Q: The target is the molybdopterin synthase sulfur carrier subunit from Bacteroidota.

Target sequence: MPTLIIPTPLRKFTDSQGTFSAPADTVKSLLASLAEAHPGLKPHLFEDSGALRSFIRVYVGDEDIHALQGEDTPLDGRDDVSIIPAIAGGVGRSIL

Starting binder: QNNGYLTDEEFAARFGGVFQLLEVFDKYENSPKVSAKTYEKYEDKLDKGMLAIFKAKDKGDSRKAKKDFDKVEKTFNKFMKIVQ

A: Every structure and binding outcome here is computed, and none is measured.

Q: The first candidate puts L22K and E23D in the binder's first helix. The starting design has no reliable pose, so the old contacts are unknown. Is predicted binding up, down or flat?

A: Down. The candidate has no reliable pose either, so contacts can't explain it. The starting design remains the incumbent.

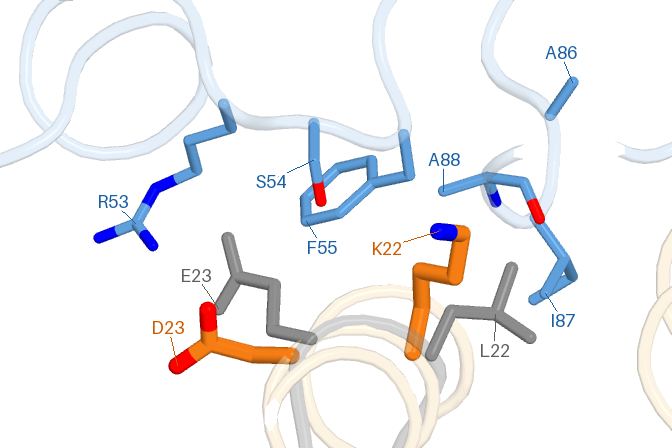
L22K and E23D near target Arg53, Ser54 and Phe55, with the old binder overlaid on the new pose, old side chains gray, new ones orange and target residues blue. Each close-up shows one of several predicted models, with close polar atoms joined by dashes; the discussion ignores those that don't recur across predictions.

Q: E9W, Q20Y and E23V change the first helix and D58I the second, all without known contacts. Is this a predicted improvement?

A: No, it's a step backward. Trading polar side chains for more hydrophobic ones yields no dependable pose.

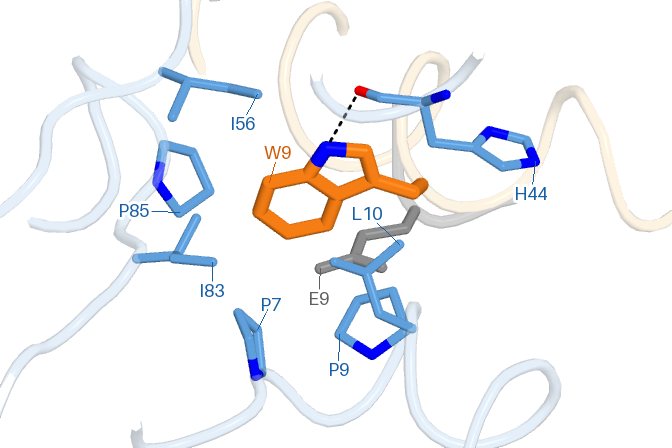
E9W near target Pro7, Pro9, Leu10 and Pro85, with the old binder overlaid on the new pose.

Q: Would F19L with D26S, both at first-helix positions with unknown partners, be expected to bind less well?

A: Yes, less well. Both side chains shrink, but with the pose still uncertain, the cause is unclear.

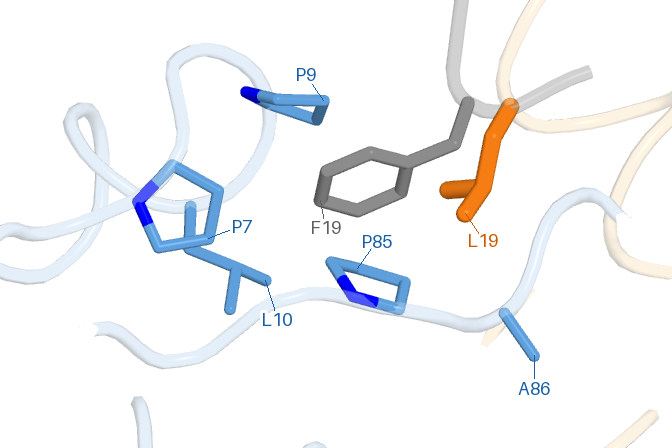
F19L beside target Pro7, Pro9, Leu10 and Pro85.

Q: G16M adds a side chain in the first helix, where the glycine's contacts are unknown. Is predicted binding better, or not?

A: Not. It's worse. Methionine may need room that isn't there, though no trustworthy pose shows this.

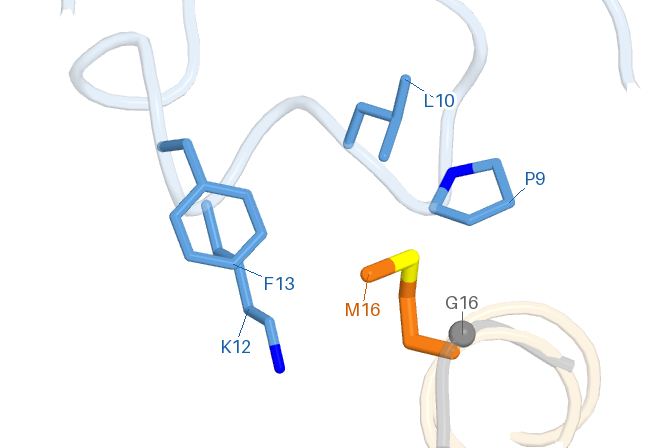
G16M near target Pro9, Leu10, Lys12 and Phe13, with the old binder overlaid on the new pose.

Q: F15Y adds a hydroxyl to the neighboring ring, whose partners are also unknown. Is modelled binding up, down or flat?

A: Up, and this becomes the incumbent. A credible pose appears, with Tyr15 against target Phe55 and Pro85. Aromatic rings suit both partners, and the hydroxyl may favor one orientation by making the ring's tip polar.

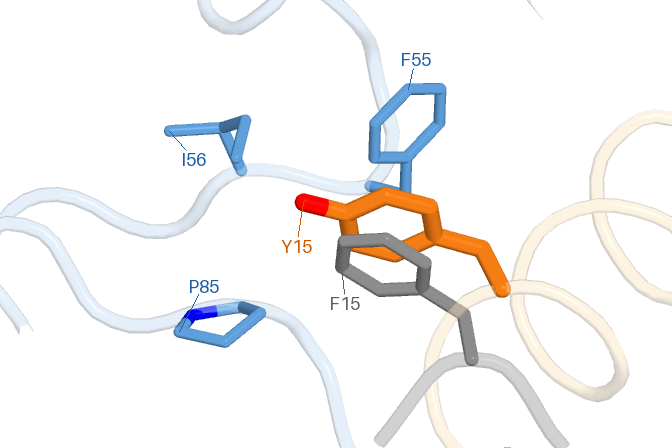
F15Y with target Phe55, Ile56 and Pro85.

Q: Next come D8E, L22M, K27S and F54L. Binder Asp8 grazes target Ser54, Leu22 rests on Pro9, and Lys27 has no lasting contact. Phe54, in the second helix, meets target Pro43, His44, Arg53 and Phe55. Is this a predicted improvement?

A: Yes, a large one, and all four substitutions carry forward. Glu8, Met22 and Ser27 behave like their predecessors, while Leu54 keeps all but Pro43. Binder Asp47 now lies against target Lys12, and Leu51 against His44. The second helix may sit more snugly, but this candidate can't assign credit.

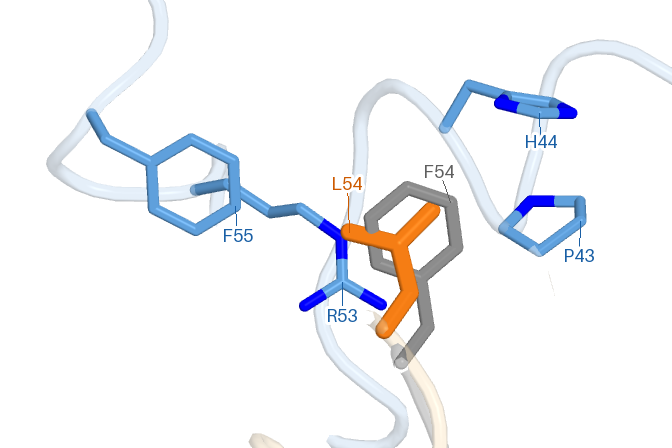
F54L with target Pro43, His44, Arg53 and Phe55.

Q: Binder Phe19 nestles among target Pro7, Pro9, Leu10 and Pro85, and Glu23 touches Pro9. Would F19M with E23Q be expected to bind less well?

A: Yes, far less well. Met19 and Gln23 reach only Pro9, and the pose moves. Binder Asp26 gains a salt bridge to target Lys12, but Glu43 loses its own, Tyr15 leaves Pro85 and Met22 leaves Pro9. A flexible chain probably fills this nonpolar patch less well than a ring.

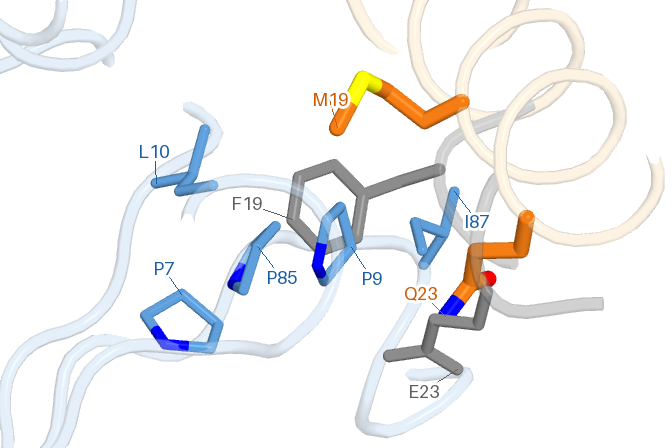
F19M and E23Q with target Pro7, Pro9, Leu10 and Pro85.

Q: Binder Glu43, in the second helix, forms a salt bridge with target Lys12. Is predicted binding better after E43V, or not?

A: Not. It's worse. Val43 makes no lasting contact. Valine is short, nonpolar and poorly suited to helices, and any of those traits could matter here.

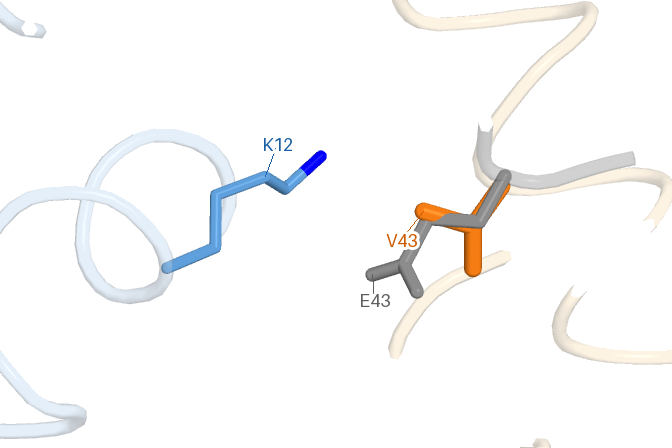
E43V with target Lys12.

Q: Consider F19L, M22L, D47Q and L54F. Binder Phe19 covers the proline-rich patch, Met22 touches target Pro9, Asp47 pairs with Lys12, and Leu54 meets His44, Arg53 and Phe55. Is computed binding up, down or flat?

A: Sharply down, with no reliable pose. Disturbing both helices at once may remove too much support, but no single substitution can be blamed.

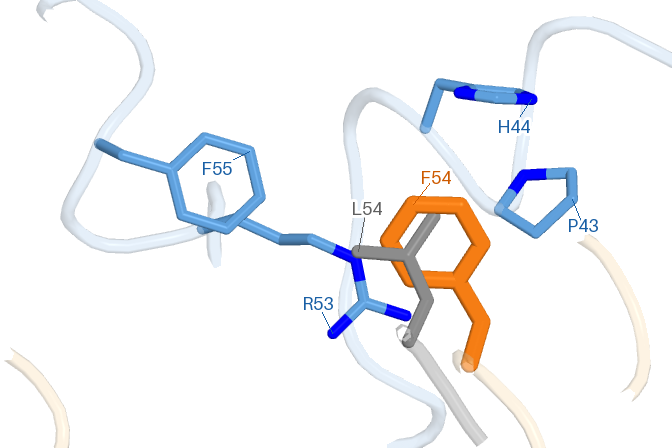
L54F with target Pro43, His44, Arg53 and Phe55.

Q: G17A changes a first-helix glycine without steady contacts, and F19M replaces the ring on target Pro7, Pro9, Leu10 and Pro85. Is the pair a predicted improvement?

A: No, it's a long step backward. Ala17 finds no partner, and Met19 keeps only Pro9 and Leu10. As the binder shifts, its Tyr15 gains a hydrogen bond to target His44 but leaves Pro85, and the Met22 contact and Glu43 salt bridge go. The resemblance to the earlier F19M candidate points to the missing ring.

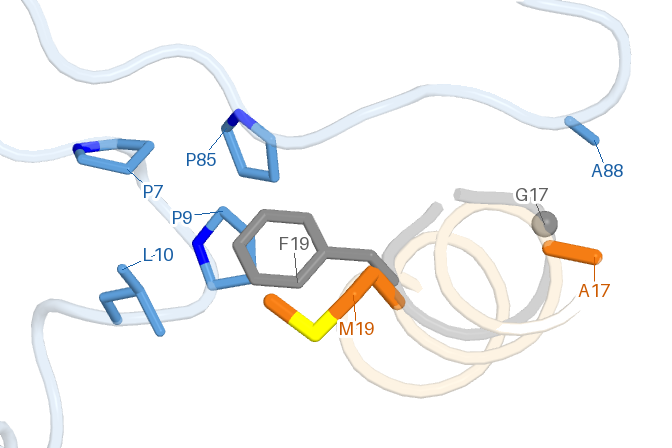
F19M and G17A with target Pro7, Pro9, Leu10, Pro85 and Ala88.

Q: Binder Glu23 rests on target Pro9, while Asp26 only brushes Thr8, Pro9 and Lys12. Would E23F with D26M be expected to bind less well?

A: Yes, less well, although both new side chains settle against target Thr8 and Pro9. The added contact doesn't explain the result. Losing negative charge near Lys12 might.

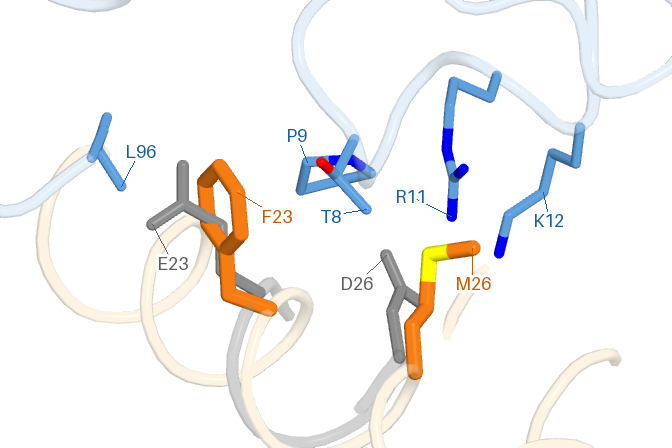
D26M and E23F with target Thr8, Pro9, Arg11 and Lys12.

Q: F19V changes the ring on the proline-rich patch, and Q20Y a glutamine that grazes target Ile87. Is modelled binding better, or not?

A: Not. It's much worse, with no dependable pose. Valine is probably too short to span the patch, though the tyrosine may contribute.

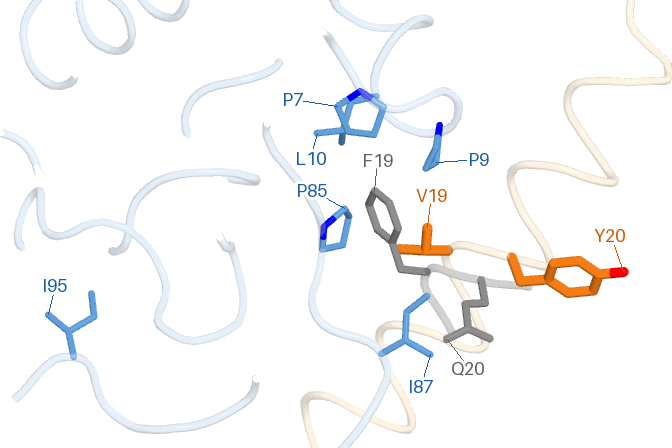
F19V and Q20Y with target Pro7, Pro9, Leu10, Pro85 and Ile87.

Q: Now take A13L, F19R, E23V and D26Y. Binder Ala13 skims target Ala88, Phe19 fills its patch, Glu23 touches Pro9, and Asp26 brushes Thr8, Pro9 and Lys12. Is predicted binding up, down or flat?

A: Far down, and the pose becomes uncertain. Charged arginine on a nonpolar surface is a plausible cause, but it isn't tested alone.

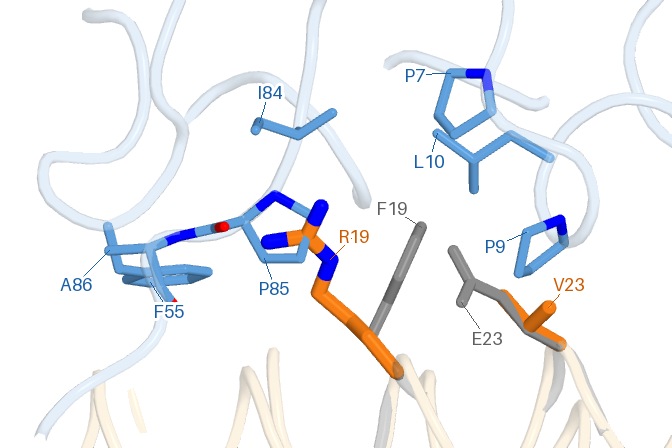
F19R and E23V near target Pro7, Pro9, Leu10 and Pro85, with the candidate overlaid on the incumbent's pose.

Q: Binder Leu54 lies against target His44, Arg53 and Phe55. Is L54F alone a predicted improvement?

A: No, it's a large step backward. Phe54 adds target Pro43 to those contacts, but binder Phe19 loses Leu10. The bulkier ring may nudge the first helix out of place. This reversal suggests that F54L contributed to the earlier gain.

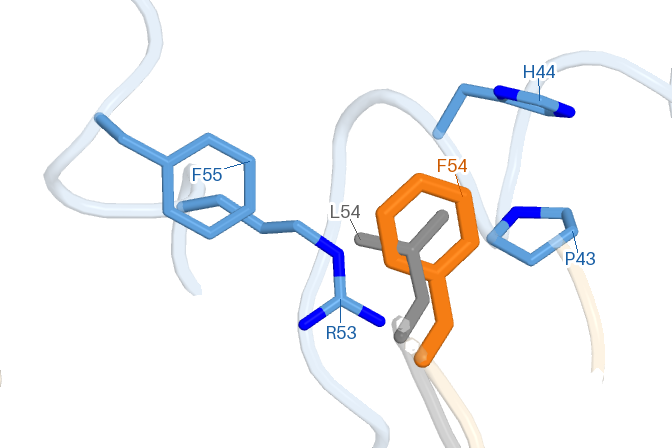
L54F with target Pro43, His44, Arg53 and Phe55.

Q: Neither binder Gly17 nor Asp68, in the third helix, steadily touches the target. Would G17A with D68A be expected to bind less well?

A: No, it's predicted to bind better, and becomes the incumbent. Ala17 brushes target Gly89 and Gly90, while Ala68 stays clear. Binder Ala12 gains contact with target Ile87, and Gln20 with Gly89. Alanine favors helices and may steady the binder, though the two substitutions can't be separated.

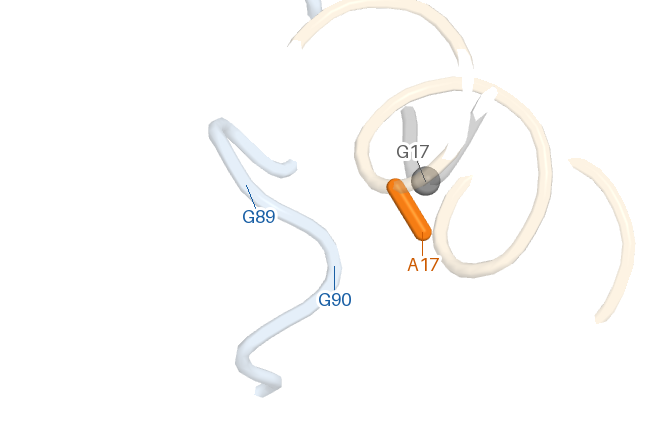
G17A with target Gly89 and Gly90.

Q: Binder Ala12 sits against target Ile87, and Glu23 against Pro9. Is computed binding better after A12Y and E23D, or not?

A: Not. It's far worse, without a credible pose. Tyrosine may crowd a spot that fits alanine, and aspartate has less reach and helix preference than glutamate. Either could be responsible.

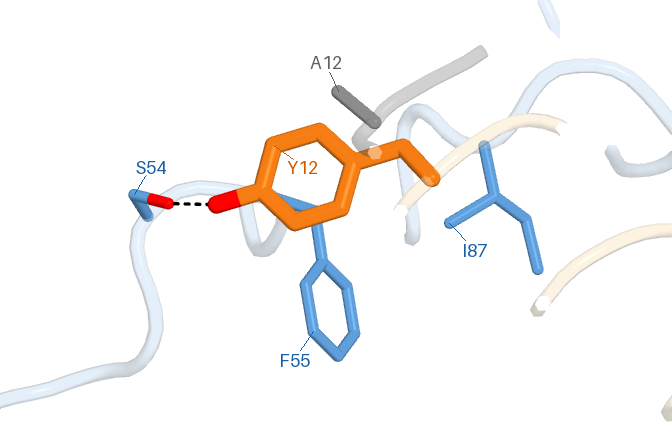
A12Y with target Ser54, Phe55 and Ile87.

Q: E43Q removes the charge from the binder glutamate paired with target Lys12. Is predicted binding up, down or flat?

A: About flat, so the incumbent stays. Gln43 only grazes Lys12, so the salt bridge seems dispensable, perhaps because binder Asp47 also pairs with that lysine. Valine's cost more likely came from its shape or lack of polarity.

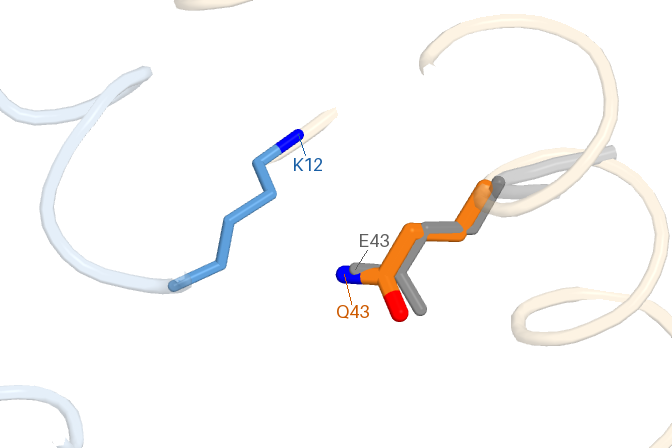
E43Q with target Lys12.

Q: Binder Phe11, in the first helix, presses on target Phe55. Is F11M a predicted improvement?

A: No, it's a major step backward, and no reliable pose remains. Methionine is hydrophobic too, so the ring's flat, rigid shape probably matters.

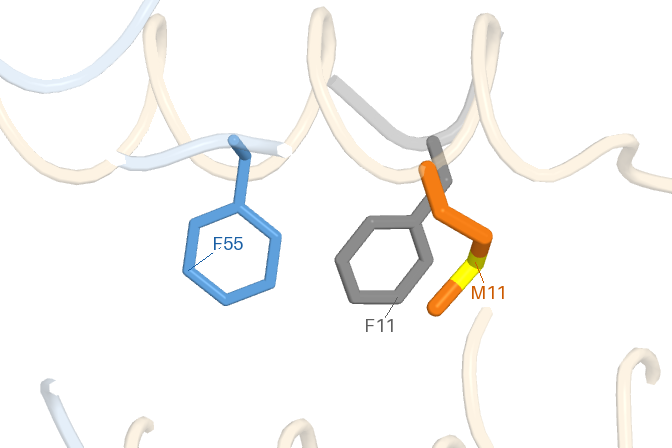
F11M with target Phe55.

Q: Binder Lys57 meets target Phe55 from the second helix. Would K57M be expected to bind less well?

A: Yes, far less well. Met57 holds no steady contact. Binder Asp58 moves against target Asp48, a like charge, while Ala12 and Ala13 lose Ile87 and Gln20 loses Gly89. Lysine's positive tip may favor the aromatic ring or offset the nearby acids.

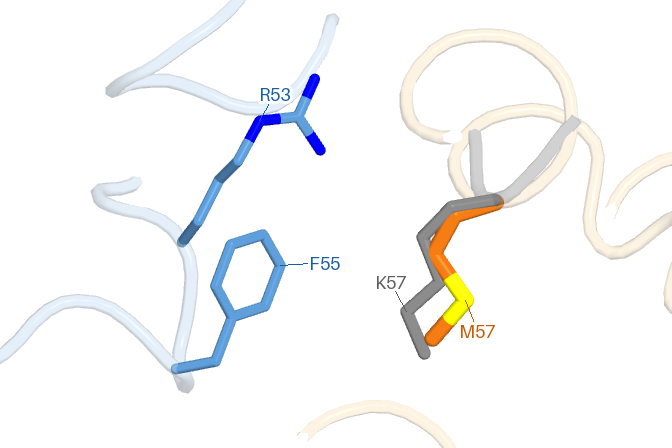
K57M with target Arg53 and Phe55.

Q: Which design comes out best overall?

A: The one carrying D8E, F15Y, G17A, L22M, K27S, F54L and D68A. It is predicted to bind far better than the start, with a confidently modelled interface.

Final sequence: QNNGYLTEEEFAARYGAVFQLMEVFDSYENSPKVSAKTYEKYEDKLDKGMLAILKAKDKGDSRKAKKAFDKVEKTFNKFMKIVQ

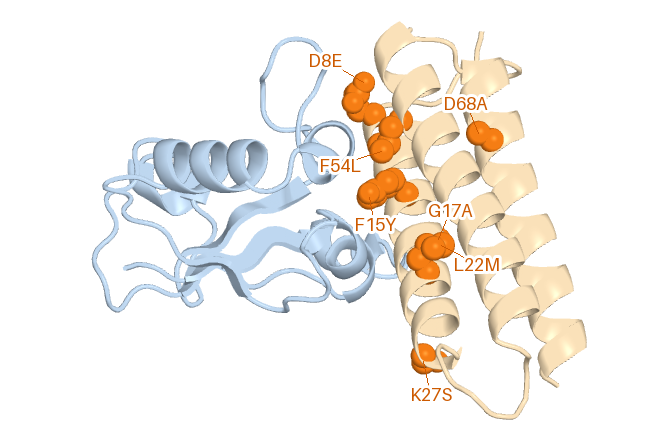
The whole final complex, with the target pale blue, the binder pale orange and side chains that differ from the start as orange spheres.

Q: What does this target want from a binder?

A: The predictions favor aromatic rings along the first helix: Phe11 on target Phe55, Tyr15 on Phe55 and Pro85, and Phe19 among Pro7, Pro9, Leu10 and Pro85. Every candidate replacing Phe19 fares worse, though each carries other substitutions too.

Small residues seem to suit the target loop nearby. Binder Ala12 and Ala13 meet its Ile87, and Gly16 makes a backbone hydrogen bond to its Gly89, which Gln20 also touches. Farther out, binder Met22 and Glu23 cover target Pro9, and Glu8 hydrogen-bonds to Ser54.

On the second helix, the predictions favor Leu54 against target His44, Arg53 and Phe55, and Lys57 against Phe55. Binder Leu51 covers target Pro43 and His44. Asp47 pairs with target Lys12 and Asp58 with Arg53, while position 43 accepts glutamate or glutamine.

The predictions argue against losing the rings at binder positions 11 and 19, and against valine at 43, phenylalanine at 54, methionine at 57 and, less certainly, bulk at 12 and 16. Extra hydrophobic contact is not enough by itself: the favored side chains appear to be those that let both helices fit the target at once.